# Tuning an antibody Fv against a DUF4920 domain

The starting design is an antibody Fv that sits with both chains against its target, a DUF4920 domain-containing protein from Hymenobacteraceae.

Target: MKKHLLPAAVALTLIVGSCTKNAETPQAIAQAPTEKVATYGDTITAEGAITAEKLPSLLASQDSAKAKVATNVLEVCQAKGCWMKVAVEGQEPMRVTFKNYGFFMPKDIVGKEVVFEGVALKDTISVEDQRHFAEDAGKSKEEIAAITKPKPSITFVASGVQVKEGEAKDN

Starting design: VH: EVQLVQSGAEVKKPGESLKISCKGSGYGFLGAYIGWVRQMPGKGLEWMGIIDMAYSSARYSPSFQGQVTISADKSITTAYLQWSSLKASDTAMYYCARDRGEIPADYWGQGTLVTVSS VL: DIVMTQTPLSSPVTLGQPASISCRSSQSLERSEGYNLLSWLQQRPGQPPRLLIYDASNRASGVPDRFSGSGAGTDFTLKISRVEAEDVGVYYCMQTLEFPWTFGGGTKVEIK

Modelled complex:
């Protein structure tokens, strides 16, 4: 199947495992393995995705920018999947939320590769939030008290997400 | 410091239009949702709808769909609630609240009292 | 729409004594195992609502530990272990499982 078959009936749940290929043949054609993806929100393609480390340059002269990002999922909201944290090479994870509360992530995607498209936004981590994160990480009272200035960050609101099904990093 | 500051009280007549505002100050506003909640005099809370600040895109409670317009201006981190033609039954306190997904309604505005009477 | 029912409607309490507020939903608020999408709000007289509890039992930032939330499924409880004068107000439960979000009718806590 040479075709790059996108699952036409992708649901919000990760029910279907694999895609195979038995259409018409010519003869026992060997094909490269196709990746299986689950799509959430708007349909997107993986083509042209950038790594998350490149987002600051897109935001150098503007407060928001459209972007398509490929990376790995590090954490998902266990309550309802309304946010995820994704890997940013050499930096703290980036928080990703979803347009209009219109769709959510499955909770079992930690470690999987993901591509998402949407709006990257300049943001700032407040002193209050930084102190909460430091407290959760077990920092001393002196270290927490030393946090006195807001910290620049980037957040992302995705309108569409693809999750690769065959590349989980967990058990 | 995160704050939501709403526009001042309004006294209107039936049939007039009105647009009230909710301005975020501090951090974490551009990627947030802003919800609007009505409290009629002496009554409880009613969720009206929510706006995605990043996309300026709103969703409404069925009870309020078509009755109000929720909008945003990202450049000044402000959400709006708007009526094209007020009724006396729109007399209420209106609150905005920030929602960042993980913790719903974590900060609230001070409220805007809207009084609609002949 | 998920209907939220609070009891009692009014809870007069002697200063320093406990208060307990019940909230029942018309369907389970459990989104996933162990996660119940129920919040508690406090509205002091003349003030906006304030978040006290989210996910049924997690205290919001700055909320004193005399406030605690418990429950699962369709039955939830807010407890105030020792009521102080500043705790006077109306308390609301709120579900965030599905749109539209809905509130309980409120429970007025007052000092007697």
């Amino acid at each position: 199947m040479k075709k790059h078959l996108l699952p036409a009936a992708v649901a919000l749940t990760l029910i279907v495992g694999s895609c195979t290929k038995n259409a018409e043949t010519p003869q026992a054609i060997a094909q490269a393995p196709t990746e299986k993806v689950a799509t959430y929100g708007d349909t997107i393609t993986a083509e042209g995705a950038i790594t998350a480390e490149k987002l600051p340059s897109l935001l150098a002269s503007q407060d928001s920018a459209k972007a398509k990002v490929a990376t790995n999922v590090l954490e998902v909201c266990q309550a309802k999947g309304c946010w995820m944290k994704v890997a940013v090479e050499g930096q703290e994870p980036m928080r990703v939320t979803f347009k209009n509360y219109g769709f959510f992530m499955p909770k079992d995607i930690v470690g999987k590769e993901v591509v998402f498209e949407g709006v990257a936004l300049k943001d700032t981590i407040s002193v209050e939030d930084q102190r909460h994160f430091a407290e959760d990480a077990g920092k001393s009272k002196e270290e927490i008290a030393a946090i006195t200035k807001p910290k620049p960050s980037i957040t992302f609101v995705a309108s569409g997400v693809q999750v690769k099904e065959g590349e989980a990093k967990d058990n | 410091e995160v704050q939501l500051v709403q526009s001042g009280a309004e006294v209107k007549k039936p049939g007039e239009s009105l647009k009230i505002s909710c301005k975020g100050s501090g951090y974490g506003f551009l990627g947030a949702y802003i919800g609007w909640v009505r409290q009629m005099p002496g009554k409880g809370l009613e969720w009206m709808g929510i706006i995605d600040m990043a996309y300026s895109s709103a969703r409404y409670s069925p009870s309020f769909q078509g009755q109000v317009t929720i909008s945003a201006d990202k450049s000044i981190t402000t959400a709006y609630l708007q009526w094209s033609s007020l009724k006396a039954s729109d007399t209420a306190m209106y609150y905005c609240a920030r929602d960042r997904g993980e913790i719903p309604a974590d900060y609230w505005g001070q409220g805007t009292l809207v009084t609609v009477s002949s | 729409d998920i209907v939220m029912t609070q009891t009692p409607l009014s809870s007069p309490v002697t200063l320093g004594q406990p208060a307990s507020i019940s909230c029942r939903s018309s369907q389970s608020l459990e989104r996933s195992e162990g996660y119940n999408l129920l919040s508690w709000l406090q509205q002091r007289p003349g003030q906006p609502p304030r978040l006290l509890i989210y996910d049924a039992s997690n205290r919001a930032s700055g909320v004193p530990d005399r406030f605690s939330g418990s429950g699962a499924g369709t039955d939830f409880t807010l407890k105030i272990s020792r009521v102080e004068a500043e705790d006077v107000g109306v308390y609301y439960c709120m579900q965030t499982l599905e749109f539209p979000w809905t509130f309980g009718g409120g429970t007025k806590v007052e000092i007697k």

Both chains surround target Tyr101. The second heavy-chain loop covers target Asn100 and Val157, the third reaches target Arg95 and Asp129, and the light chain cradles target Lys80. Numbering is sequential along each chain. All structures and outcomes here are computed predictions, with no experiment behind them. Each mutant is built on and compared with the reference, the best design so far.

## 1. What do heavy-chain G31S + M53I and light-chain R31Y do?

Predicted affinity holds level, and the reference stays. Heavy-chain Ser31 adds a hydrogen bond to target Asp123, while position 53 remains out of contact. Light-chain Tyr31 bonds to the backbone of target Lys80 but leaves target Ala79. Reduced packing by heavy-chain Tyr27 may offset the gains.

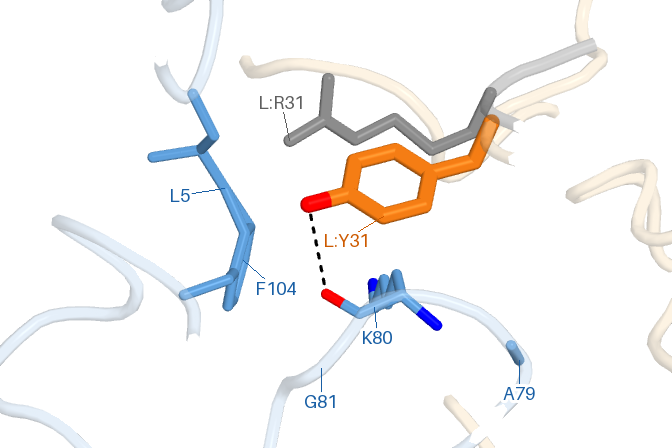
Light-chain R31Y, with the old side chain gray and the new orange, beside target Ala79, Lys80 and Phe104 in blue. Throughout, dashed lines are the polar contacts of just the one model drawn; a bond that most other predictions lack is treated as absent in the text.

## 2. How do heavy-chain Y55F + E102P and light-chain R31Y fare?

The modelled interaction gets much weaker. Lacking a hydroxyl, heavy-chain Phe55 still packs but cannot bond to target Val157's backbone. Heavy-chain Pro102 gives up target Trp83, and light-chain Tyr31 rests against target Lys80 and Phe104. Proline may also distort its loop.

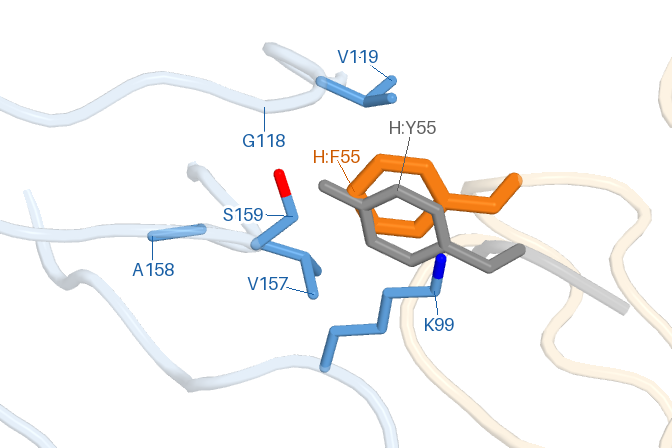
Heavy-chain Y55F near target Lys99, Val119 and Val157.

## 3. What about just heavy-chain G31S and light-chain R31Y?

Predicted affinity is essentially unchanged, so neither swap is kept. Heavy-chain Ser31 again bonds to target Asp123, light-chain Tyr31 lies against target Lys80, and heavy-chain Tyr27 loses packing. Omitting M53I makes little difference here.

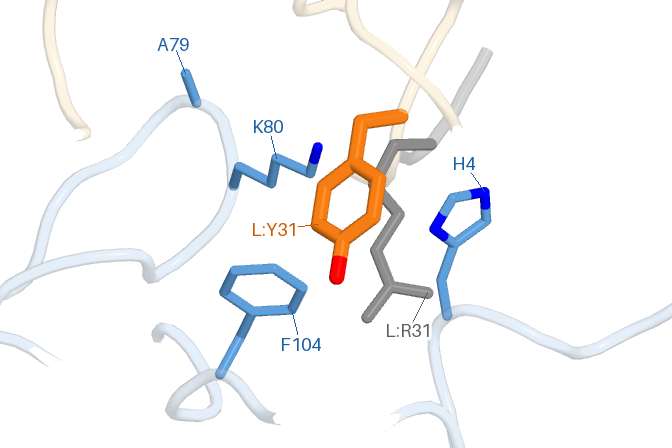
Light-chain R31Y with target Ala79, Lys80 and Phe104.

## 4. What follows from heavy-chain Y27A + Y33R + Y55K?

Predicted affinity falls sharply. The original tyrosines cover target residues including Thr124, Tyr101 and Val157. The mutant cannot be placed reliably, so its contacts are unknown, though lost aromatic packing is a plausible cause.

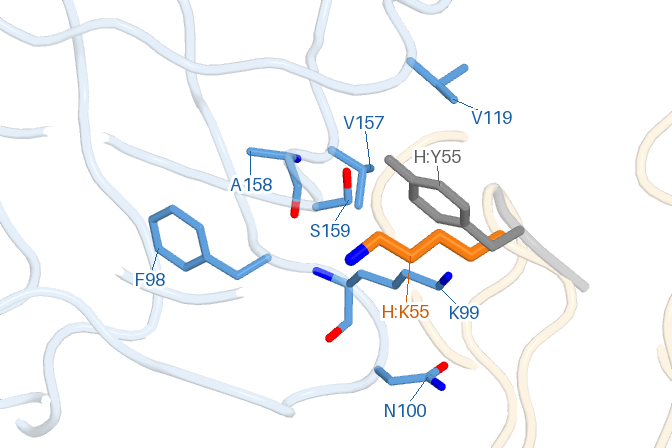
Heavy-chain Y55K, overlaid on the reference pose, near target Lys99, Val119 and Val157.

## 5. What changes with heavy-chain R59G + R100Y?

The modelled interaction weakens. Glycine removes heavy-chain Arg59's hydrogen bonds to the target backbone at Asn100 and Tyr101. Heavy-chain Tyr100 packs against target Asp129 and Phe133 but cannot reproduce arginine's salt bridge to that aspartate. The pose shifts, and either loss could matter.

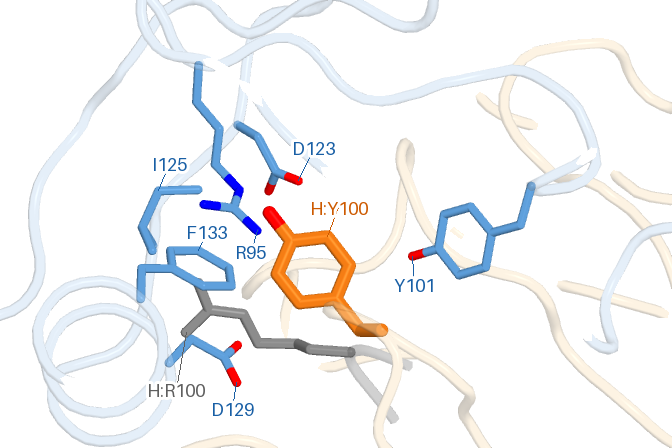
Heavy-chain R100Y near target Arg95, Asp129 and Phe133.

## 6. How do heavy-chain G31S + P104Y and light-chain R31Y compare?

Predicted affinity rises, and this mutant becomes the reference. Heavy-chain Tyr104 packs against target Tyr101, where proline had no lasting contact. Heavy-chain Ser31 only grazes the target, while light-chain Tyr31 meets target Lys80. Only P104Y separates this from mutant 3, so it earns the credit in this background, probably through aromatic packing.

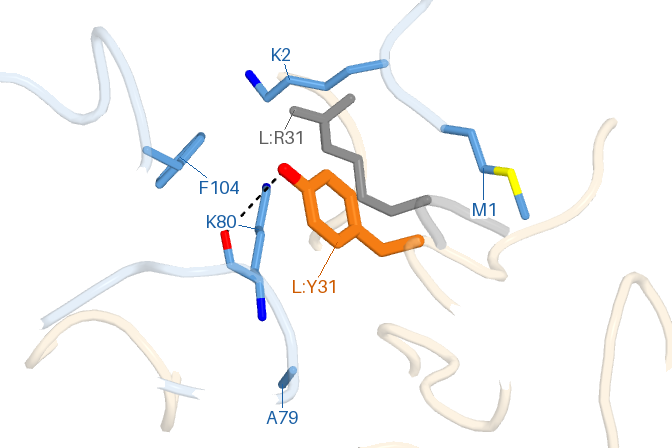
Light-chain R31Y beside target Ala79, Lys80 and Phe104.

## 7. What do heavy-chain S31T and light-chain Y35F do?

They lower predicted affinity. Heavy-chain Thr31 turns glancing contacts with target Leu121 and Thr155 into packing, and light-chain Phe35 keeps tyrosine's contacts with target Gln78 and Ala79. These contacts do not explain the decline.

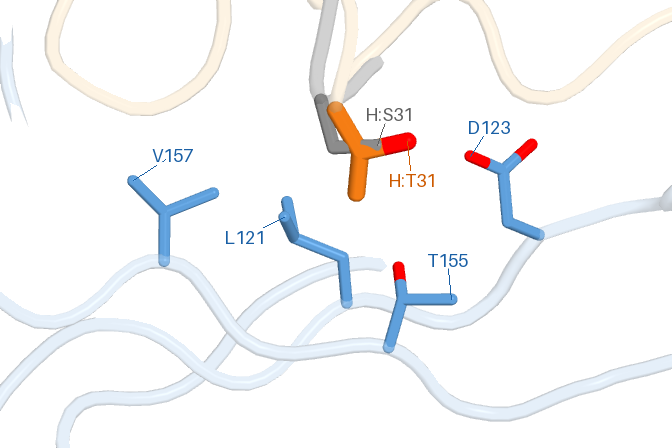
Heavy-chain S31T among target Leu121, Asp123 and Thr155.

## 8. What happens with heavy-chain D52E + R98K?

The modelled interaction gets weaker. Heavy-chain Glu52 keeps the bond to target Asn100's backbone, but its packing moves to target Lys99 and neighboring hydrogen bonds disappear. Heavy-chain Lys98 loses arginine's salt bridge to target Asp129. Both charges are preserved, which suggests that reach and shape matter.

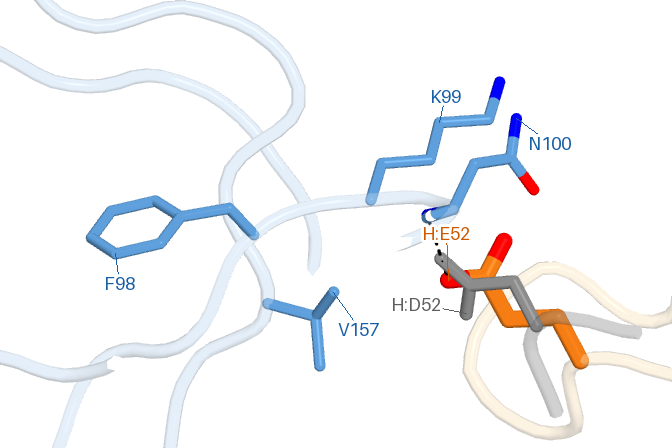
Heavy-chain D52E near target Lys99 and Asn100.

## 9. Where does heavy-chain Y55E + D106K lead?

Predicted affinity falls steeply. Heavy-chain Glu55 forms a salt bridge with target Lys99 but abandons target Val157 and Ser159. Heavy-chain Lys106 removes a like-charge pairing with target Asp129 and merely brushes target His132. Better charge matching apparently cannot replace the tyrosine, although neither swap is isolated.

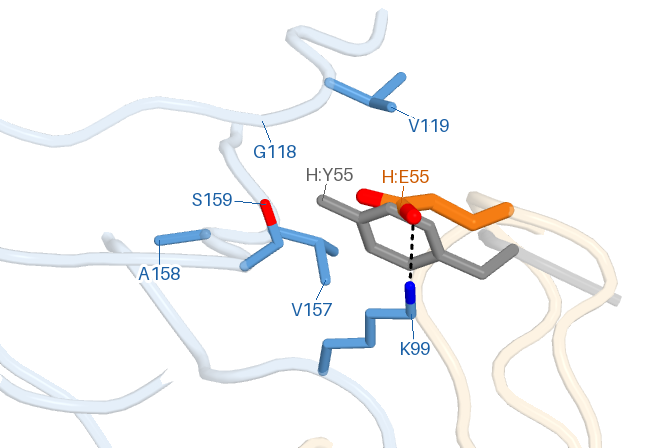
Heavy-chain Y55E with target Lys99, Val119 and Val157.

## 10. What comes of heavy-chain G101A + Y104P and light-chain Y31H?

The result is a weaker modelled interaction. Heavy-chain Ala101 trades glycine's backbone bond to target Tyr101 for packing there and on target Cys82. Heavy-chain Pro104 and light-chain His31 hardly reach the target, giving up the tyrosines' packing against target Tyr101 and Lys80.

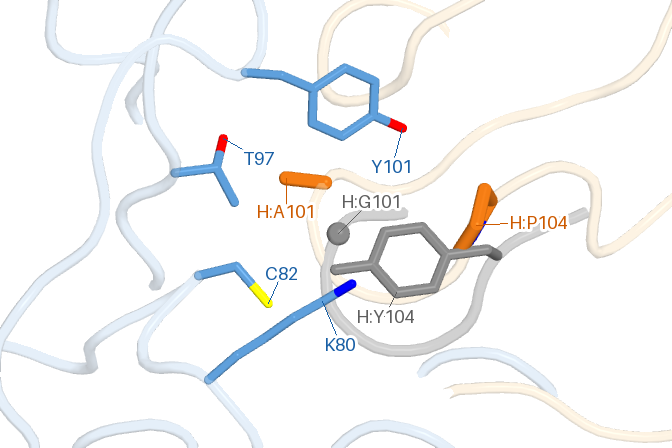
Heavy-chain G101A + Y104P near target Lys80, Cys82 and Tyr101.

## 11. How do heavy-chain G101I and light-chain L37D fare?

Predicted affinity drops. Heavy-chain Ile101 packs against target Cys82, Thr97 and Tyr101, but its loop loses backbone bonds to target Tyr101 and Arg95. Light-chain Asp37 replaces packing against target Lys80 with a salt bridge. The heavy-chain loop may need glycine's flexibility, or burying the aspartate may be costly.

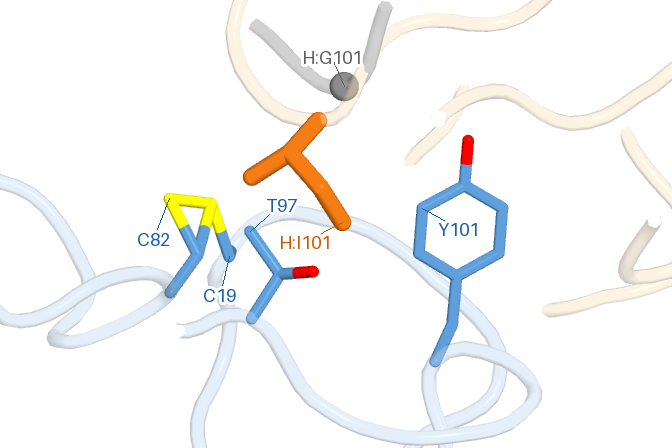
Heavy-chain G101I beside target Cys82, Thr97 and Tyr101.

## 12. What does heavy-chain D52Y + R98H + Y104T do?

The modelled interaction becomes far weaker. The swaps replace residues that bond to target Asn100, pair with target Asp129 and pack against target Tyr101. No dependable pose emerges to show which change matters most.

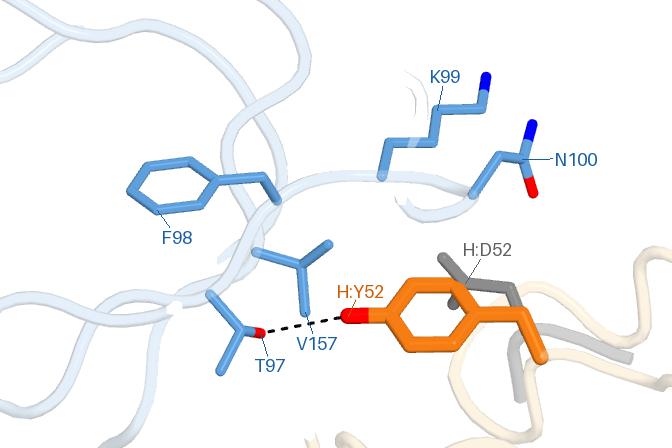
Heavy-chain D52Y near target Phe98, Lys99 and Asn100.

## 13. What follows from heavy-chain A32S + E102D?

The modelled interaction gets stronger, making this the new reference. Heavy-chain position 32 stays out of contact. In a shifted pose, heavy-chain Asp102 leaves target Cys77 and Trp83 and bonds through its backbone to target Tyr101. It also sits clear of negatively charged target Asp136. A better overall fit may be responsible, but neither swap is tested alone.

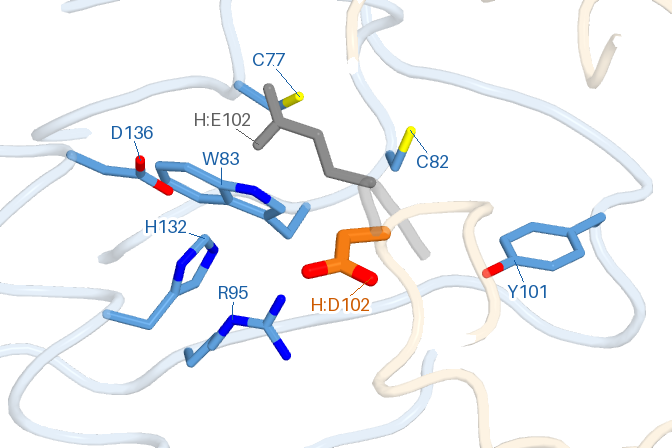
Heavy-chain E102D among target Trp83, Tyr101 and Asp136.

## 14. What changes with heavy-chain Y33F + Y55F + D102P?

Predicted affinity falls. Both phenylalanines still pack, but the tyrosines' hydrogen bonds to the target backbone vanish. Heavy-chain Pro102 exchanges the bond to target Tyr101 for packing against target Cys82 and Asp136, and the pose moves. Packing seems a poor substitute for these bonds.

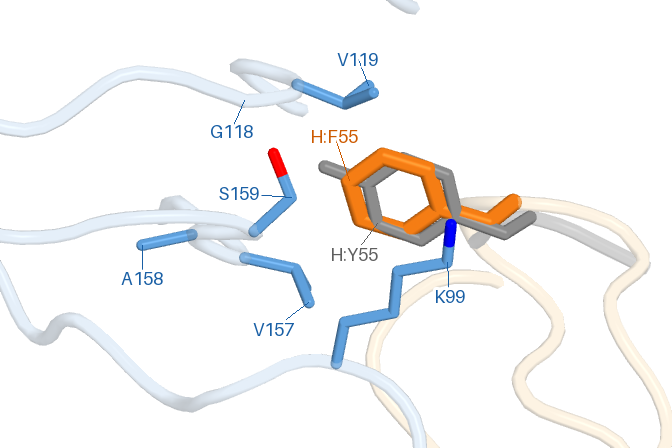
Heavy-chain Y55F beside target Lys99, Val157 and Ser159.

## 15. What happens with heavy-chain M53I + D102E + A105L?

Predicted affinity rises, and this mutant takes over as the reference. Restored heavy-chain Glu102 trades the bond to target Tyr101 for a salt bridge with target Arg95 and a hydrogen bond to target His132, despite lying near target Asp136 again. Heavy-chain positions 53 and 105 make no stable contact before or after, but may help position the loops.

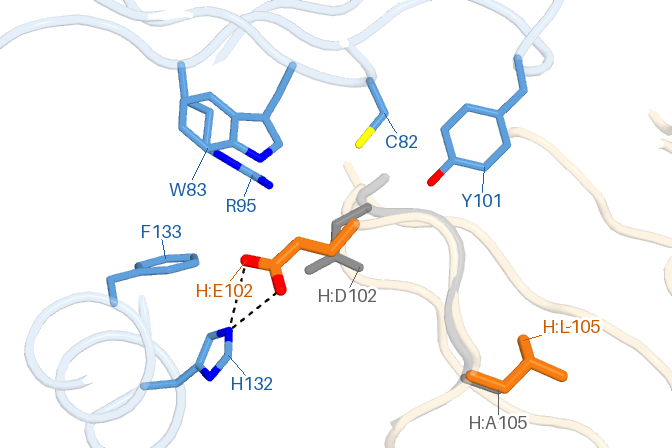
Heavy-chain D102E + A105L near target Arg95, Tyr101 and His132.

## 16. How do heavy-chain S31H + R100L and light-chain Y54R compare?

The modelled interaction is about as strong as before, and the reference stands. Heavy-chain His31 loses serine's bond to target Asp123 but bonds to target Thr97 and packs broadly. Heavy-chain Leu100 keeps the backbone bond to target Arg95 while losing the salt bridge to target Asp129. Light-chain Arg54 turns a hydrogen bond with target Asp136 into a salt bridge. Gains and losses may cancel.

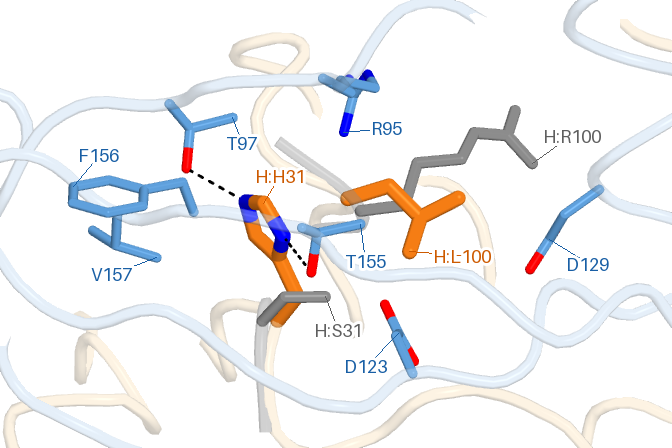
Heavy-chain S31H + R100L with target Arg95, Thr97, Asp129 and Thr155.

## What does this target want from a binder?

Mutant 15 is the best overall, with predicted affinity far above the start. It carries heavy-chain G31S + A32S + M53I + P104Y + A105L and light-chain R31Y.

Final design: VH: EVQLVQSGAEVKKPGESLKISCKGSGYGFLSSYIGWVRQMPGKGLEWMGIIDIAYSSARYSPSFQGQVTISADKSITTAYLQWSSLKASDTAMYYCARDRGEIYLDYWGQGTLVTVSS VL: DIVMTQTPLSSPVTLGQPASISCRSSQSLEYSEGYNLLSWLQQRPGQPPRLLIYDASNRASGVPDRFSGSGAGTDFTLKISRVEAEDVGVYYCMQTLEFPWTFGGGTKVEIK

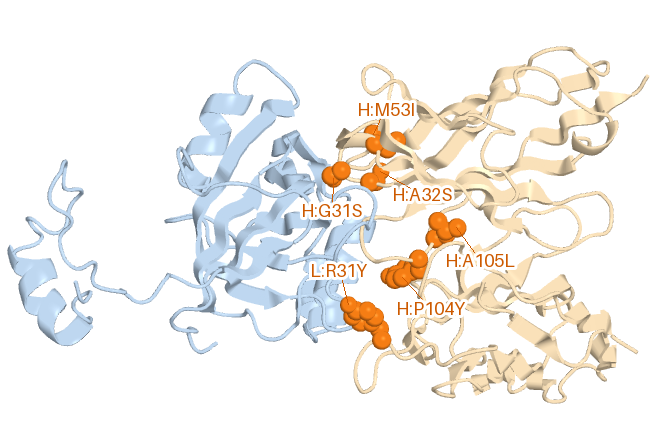
The final complex, with the target pale blue, the binder pale orange and side chains that differ from the start as orange spheres.

The predictions favor aromatic and nonpolar side chains around target Tyr101, supplied by heavy-chain Tyr33 and Ile103 and light-chain Phe99 and Trp101. Heavy-chain Tyr104 helps when introduced, although it is not among the final direct contacts. Light-chain Tyr31 and Leu37 pack against target Lys80.

Exposed target backbone appears to suit hydrogen-bonding side chains: heavy-chain Tyr33, Asp52, Tyr55 and Arg59. Charged partners complete the site, with heavy-chain Arg98 and Arg100 meeting target Asp129, and heavy-chain Glu102 meeting target Arg95.

On the heavy chain, the predictions disfavor replacing Tyr33, Tyr55, Asp52, Arg59 or Arg98, enlarging Gly101, or putting proline in place of the acidic residue at 102. Those warnings come from combined swaps, so each is tentative. Overall, the predictions favor added packing that preserves the hydrogen bonds to the target's backbone.